# Tuning a minibinder against a Streptomyces acyl carrier protein

A serine stands at the start of a helix, flanked by an aspartate and a leucine. In acyl carrier proteins, this motif is where the phosphopantetheine arm attaches. Our target is one such protein, from Streptomyces, and the site runs from that serine across a stretch of hydrophobic side chains with charged residues around it.

Target sequence: MNGITEEVTEFLTAALRRPIGPDDDYFALGLADSLFALELVTFVEERFSFTVEVEDLDLDSFRTATRITEFVLRKTGSGRLTETHDQGA

Starting minibinder, 89 residues: SPAEKKLFELFFEMGAKLFEAKNRKEIDAAAKESKKKLKKHLVDNGVDEKKVDEVFAEADRRYPPNNQEEAIAHVIHVWILLRPLLRQQ

Folding the sequences together gives this model.
Amino acid sequence: MNGITEEVTEFLTAALRRPIGPDDDYFALGLADSLFALELVTFVEERFSFTVEVEDLDLDSFRTATRITEFVLRKTGSGRLTETHDQGA
Amino acid sequence: SPAEKKLFELFFEMGAKLFEAKNRKEIDAAAKESKKKLKKHLVDNGVDEKKVDEVFAEADRRYPPNNQEEAIAHVIHVWILLRPLLRQQ
Repeated sequence: MNGITEEVTEFLTAALRRPIGPDDDYFALGLADSLFALELVTFVEERFSFTVEVEDLDLDSFRTATRITEFVLRKTGSGRLTETHDQGA
Repeated sequence: SPAEKKLFELFFEMGAKLFEAKNRKEIDAAAKESKKKLKKHLVDNGVDEKKVDEVFAEADRRYPPNNQEEAIAHVIHVWILLRPLLRQQ
């Protein structure tokens, strides 16, 4: 499992107060609301140090931890990471 | 910035009110009240009222809040578009 994906699943599990796997679609499960979505976007921007722009915004990109990881990789580089994994912030 | 933190707080309140809403009438009332507060905050910080109205109209067109998922997308879309307007001030 990618270190980004692990961090995201930990956040989702804590925020939703239940285990969330990397491919669980928490929107389809009815677990997401506007409050959660605001917190999720904020977490991603702060943890991975970039700004989500409207032209890149697609709700499908935030449906699962795997999709969020793909989005983060696109926003932070061409697929090469220079950050340490597992350390979080 | 303090203005961006207040904007996030207003969106946080909006998300909480939409989560508590039990029917379409309460959803509509919460959205209307929250957008009134958002516009006041932005105008008080020097943002052009016309630009705020354009953001609301764009979100209404792209994500008409006909169901919970579209309402979430609507809120996030508006937030993403409004926050850079504060940075231009």

Every verdict on binding here rests on the quality of a computed interface, and neither the structures nor the outcomes have experimental support.

The starting binder meets the site with two helices. From helix 1, F8 and F11 rest on target L38, while F12 and F19 touch target L35 and D33 respectively, on either side of that serine, S34. Helix 4 lays I72, V75, I76, W79, I80 and L81 across the site, bracketed by salt bridges from binder E69 to target R63 and from binder R83 to target E45. Each round makes one or more substitutions in the best design so far, which we call the baseline.

1. Versus the baseline, the F19->Y variant is predicted to be the weaker binder. Binder F19, in helix 1, lies against target D33. Tyrosine adds only a hydroxyl to the ring, yet the variant cannot be placed on the target with confidence, so there are no new contacts to explain the drop. The starting design remains the baseline.

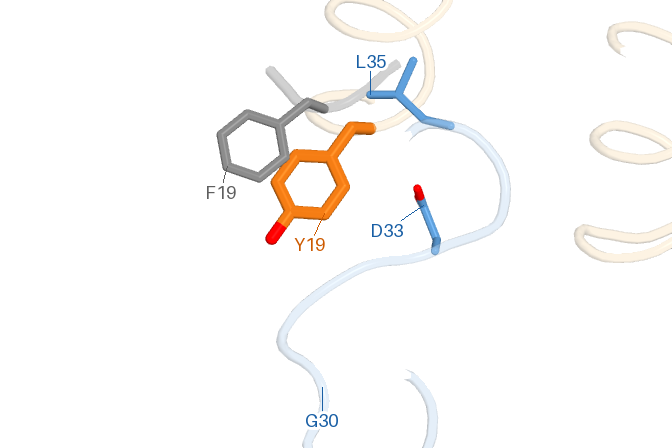
F19->Y near target G30, D33 and L35, with the old side chain in gray, the new one in orange and target residues in blue. The close-ups each come from a single predicted structure, whose polar contacts are dashed; some don't hold up in repeat predictions, and the text doesn't count them.

2. For the binder carrying I80->L, the modelled association is favored over the baseline. Binder I80, in helix 4, touches target V52, E53, V54 and L57, whereas leucine keeps only V54 and L57. Moving the branch one carbon farther from the backbone may fit those two hydrophobic side chains better, and leucine is also more at home in a helix. L80 joins the baseline.

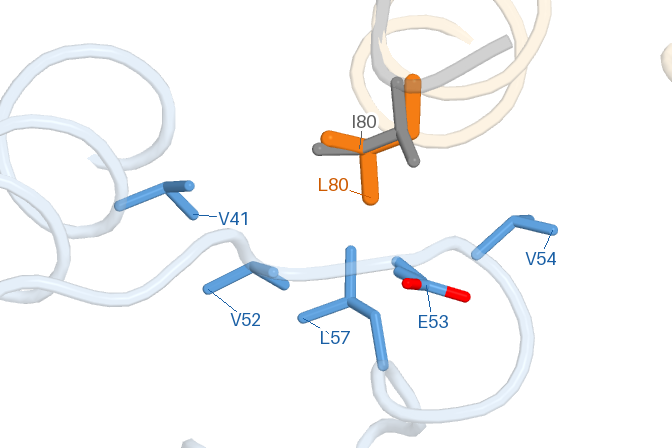
I80->L with target V41, V52, E53, V54 and L57.

3. Here is the call for F11->Y: predicted binding is down. The helix 1 phenylalanine leans on target L38, but tyrosine finds no lasting partner on the target. Binder E69 picks up target L59 and binder V75 picks up target L38, without making up the difference. A polar hydroxyl is probably awkward in this nonpolar spot, and F11 stays.

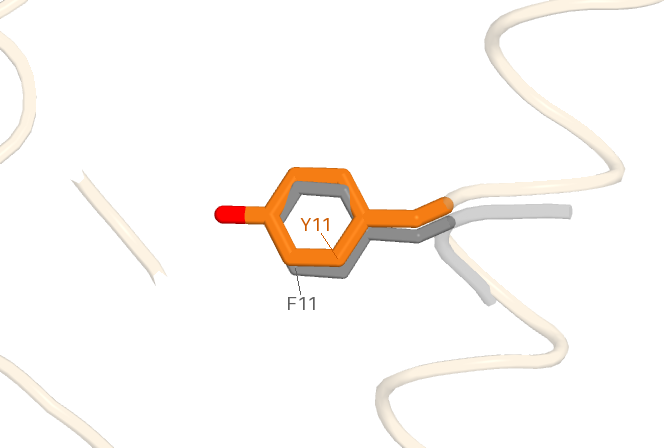
F11->Y, with the old binder overlaid on the new pose and no target residue near enough to draw.

4. With I72->M/I76->L/H77->K in place, the binder is expected to underperform the baseline. All three sit in helix 4. M72 keeps target F27 and D33 and trades A32 for S34 and A37, while L76 keeps target A37, L38 and L57. Where H77 simply touches target V54, K77 lies against both V54 and L57 and hydrogen bonds to their backbone. Meanwhile, binder Q68 loses its hydrogen bond to the backbone of target A32. Letting go of A32 may outweigh the gains, but this round cannot single out one substitution, and the set is dropped.

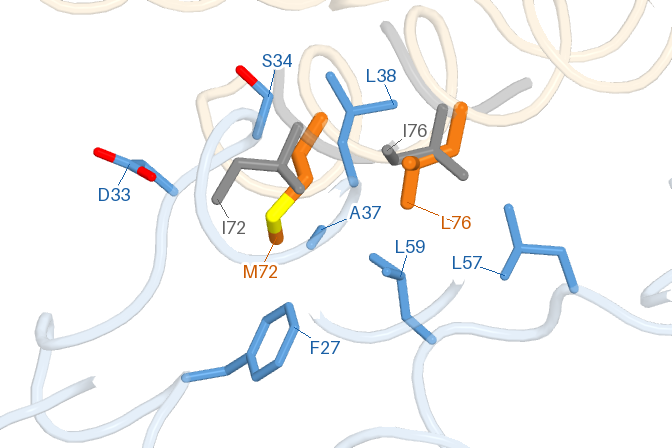
I72->M/I76->L among target F27, D33, S34, A37, L38, L57 and L59.

5. Against the baseline, the I72->K variant is predicted to be a far weaker binder. Binder I72 nestles against target F27, A32 and D33. Lysine might look like a partner for the aspartate, but no reliable arrangement of the complex emerges. A plausible reading is that this position is too enclosed for a charge, which is costly to strip of water. I72 is retained.

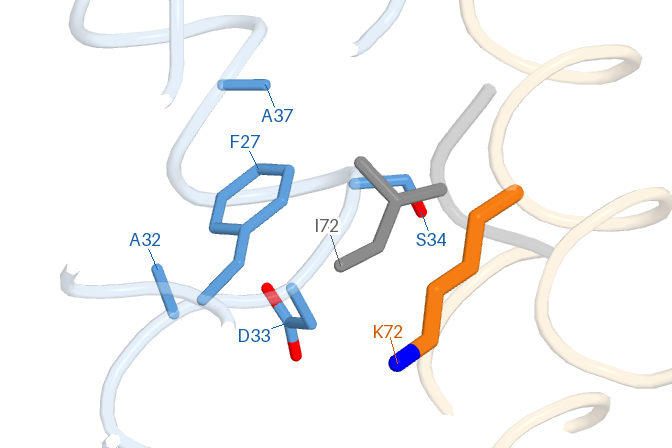
I72->K beside target F27, A32, D33, S34 and A37.

6. For the binder carrying F11->W, the computed association is strongly disfavored relative to the baseline. Phenylalanine covers target L38, while the tryptophan variant has no trustworthy placement from which to read contacts. Taken with the tyrosine result, this suggests that binder position 11 has little tolerance for a larger or more polar ring. The baseline keeps F11.

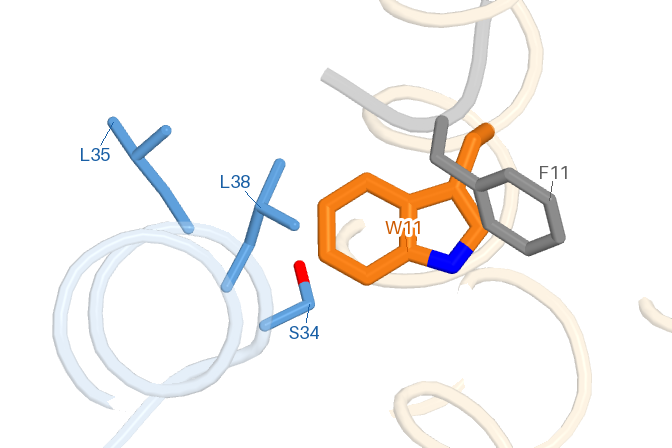
F11->W with target S34, L35 and L38.

7. The call for F19->E is that predicted binding is up. In the baseline, binder F19 only grazes target D33. Glutamate puts a negative charge near that aspartate, which would ordinarily repel, so the local contact does not explain the gain. Elsewhere, binder E69 comes to rest on target F27. It may help to swap an underused ring for a flexible side chain that is comfortable in water, something tyrosine does not achieve. E19 is carried forward.

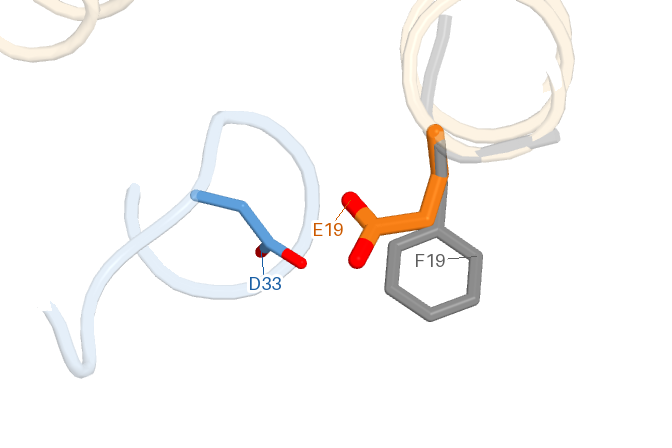
F19->E next to target D33.

8. With I76->L in place, the binder is predicted to match the baseline. Either isomer reaches from helix 4 to target A37, L38 and L57. Around it, binder E19 gains hydrogen bonds to the side chain and backbone of target S34, binder V75 reaches target L38, and binder E69 leaves target F27. These shifts bring no clear advantage, so I76 stays.

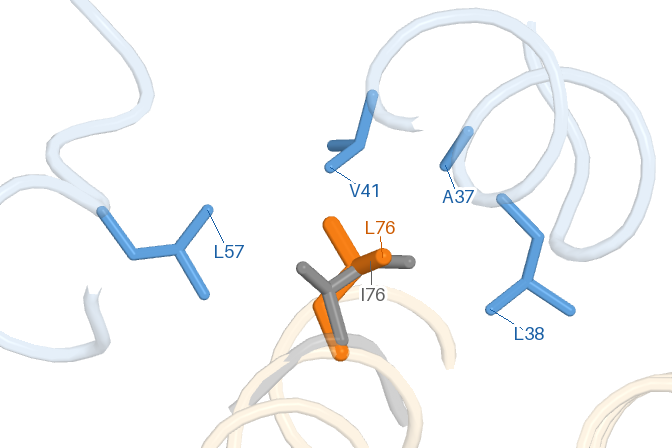
I76->L facing target A37, L38, V41 and L57.

9. Versus the baseline, the F12->A variant is predicted to be a far stronger binder. Binder F12, in helix 1, presses on target L35 and E39, whereas alanine just brushes L35 and L38. With the ring gone, binder F8 reaches target L35 and binder E19 hydrogen bonds to the side chain and backbone of target S34, although binder E69 slips off target F27. The likely lesson is that a bulky residue can make contacts of its own while keeping its neighbors from better ones. A12 enters the baseline.

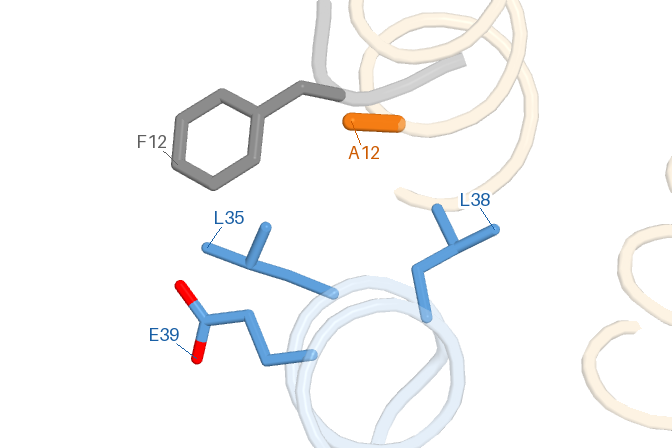
F12->A with target L35, L38 and E39.

10. For the binder carrying I76->L, now alongside A12, the modelled association is on par with the baseline. Leucine again takes over isoleucine's contacts with target A37, L38 and L57, and binder V75 again adds target L38. This hydrophobic patch seems indifferent to where the side chain branches. The baseline is unchanged.

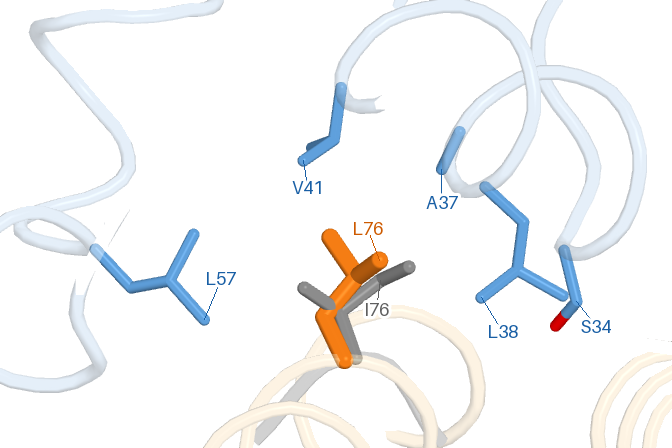
I76->L amid target S34, A37, L38, V41 and L57.

11. Here is the call for V75->K: predicted binding is sharply down. Binder V75, in helix 4, sits directly against target S34, and lysine hardly keeps that contact. Binder E19 also loses its hydrogen bonds to the serine, and renewed contact between binder E69 and target F27 does not compensate. A long, charged side chain probably disturbs the way both helices close around S34. V75 stays.

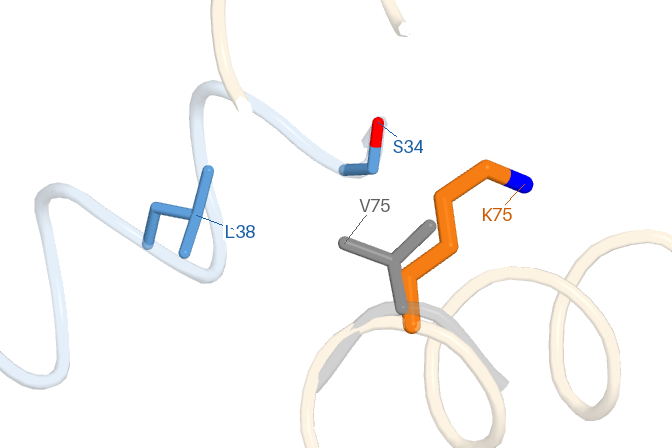
V75->K near target S34 and L38.

12. With I72->Y in place, the binder is expected to fall short of the baseline. Isoleucine and tyrosine both touch target F27, D33 and S34, so the contacts give no reason for the loss. Together with the lysine result, it hints that a compact, wholly nonpolar side chain fits best here. I72 is kept.

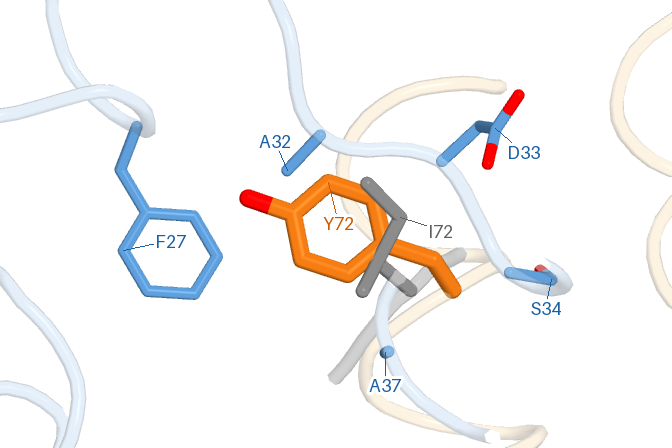
I72->Y with target F27, A32, D33, S34 and A37.

13. Compared with the baseline, the V75->T variant is predicted to be the weaker binder. Threonine has nearly the shape of valine, with a hydroxyl replacing one methyl, yet it only skims target S34 where valine sits snugly. Although the serine is polar, binder position 75 seems to serve it best with a nonpolar surface, which fits the lysine result too. Valine remains.

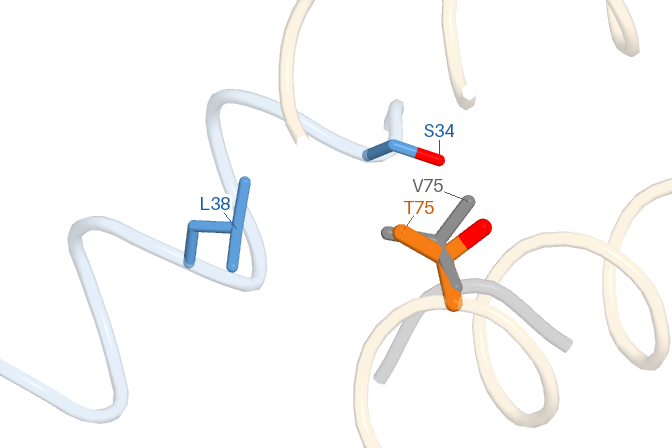
V75->T beside target S34 and L38.

14. For the binder carrying I76->M, the computed association is level with the baseline. Methionine keeps target A37 and L38 and exchanges L57 for V41. One hydrophobic contact apparently stands in for another, adding to the impression that binder position 76 accepts several nonpolar shapes of similar size. The substitution is not carried forward.

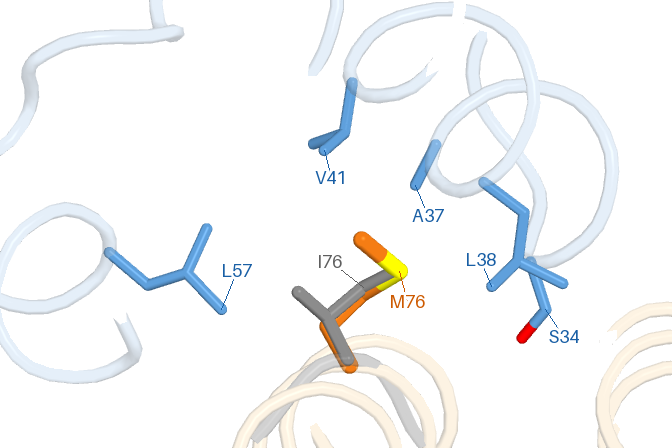
I76->M among target S34, A37, L38, V41 and L57.

15. The call for R87->M is that predicted binding is flat. Binder R87, near the end of helix 4, has only a glancing contact with target T51, and methionine makes no consistent contact at all. The position probably lies too far out for its charge to matter much. R87 stays.

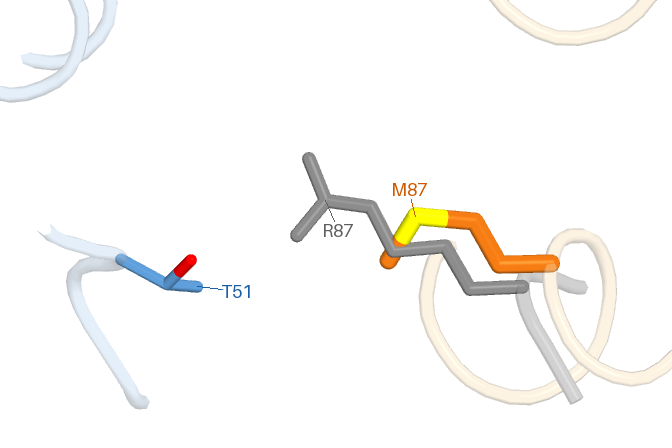
R87->M near target T51.

16. With L81->W in place, the binder is expected to match the baseline. Both side chains extend from helix 4 to target V54, and the much larger ring finds no further partner. This suggests an open edge with room for bulk but no reward for it. The baseline keeps L81.

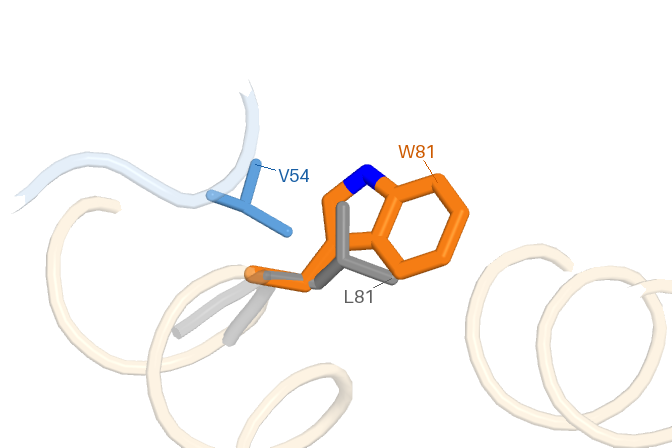
L81->W next to target V54.

17. Versus the baseline, the A71->I/I76->L/L81->A variant is predicted to be the stronger binder. These helix 4 positions all keep their partners: 71 grazes target S34, 76 meets target A37, L38 and L57, and 81 touches target V54. The new contacts come from neighbors, as binder E69, V75 and L80 gain target F27, L38 and E53 respectively, perhaps because the helix settles a little differently. Since I76->L alone is neutral, the gain presumably needs at least one of the other substitutions, but their shares cannot be separated. All three are kept.

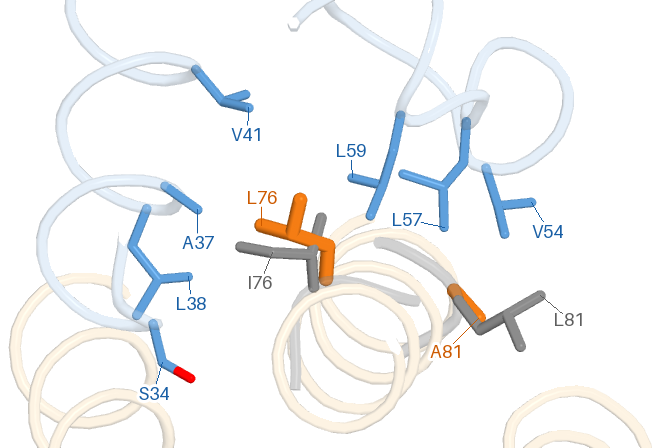
I76->L/L81->A with target S34, A37, L38, V41, V54, L57 and L59.

The best design of the series comes from round 17. It carries F12->A/F19->E/A71->I/I76->L/I80->L/L81->A, has a confidently modelled interface and is predicted to bind far better than the start.

Final sequence: SPAEKKLFELFAEMGAKLEEAKNRKEIDAAAKESKKKLKKHLVDNGVDEKKVDEVFAEADRRYPPNNQEEIIAHVLHVWLALRPLLRQQ

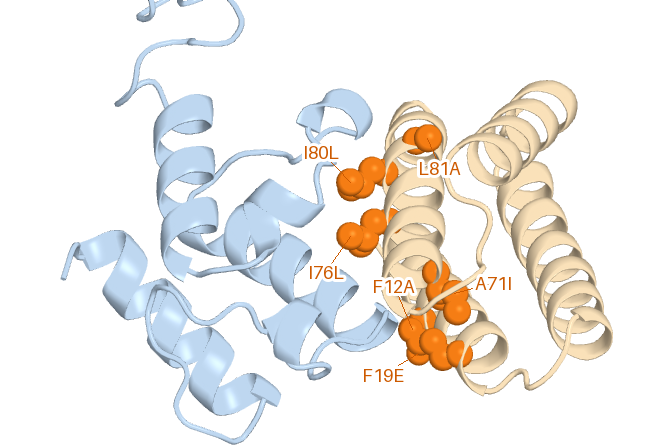
The whole final complex, with the target in pale blue, the binder in pale orange and side chains that differ from the start as orange spheres.

So what does this target want from a binder? The predictions favor a hydrophobic face along helix 4. In the final model, binder I72 covers target F27, A32 and D33, binder L76 and W79 share target L38, and binder H77, L80 and A81 gather around target V54. Leucine is preferred to isoleucine at position 80, while position 76 takes isoleucine, leucine or methionine about equally. Polar contacts frame this face: binder E69 and R83 form salt bridges with target R63 and E45, and binder Q68 and R83 hydrogen bond to the target backbone at A32 and V52. Those three binder residues, like F8 and W79, are never varied, so their value is inferred from contacts alone.

Around target S34, the favored arrangement pairs a small nonpolar valine at binder position 75 with a hydrogen-bonding glutamate at 19. Helix 1 does best with F8 and F11 on target L38 and a small alanine at 12, which appears to make room for its neighbors.

The predictions argue most strongly against lysine at binder positions 72 and 75, tryptophan at 11 and phenylalanine at 12. They also disfavor tyrosine at 11, 19 or 72 and threonine at 75. The edge positions 81 and 87 look more forgiving, but neither extra bulk at 81 nor a nonpolar methionine at 87 is expected to improve binding.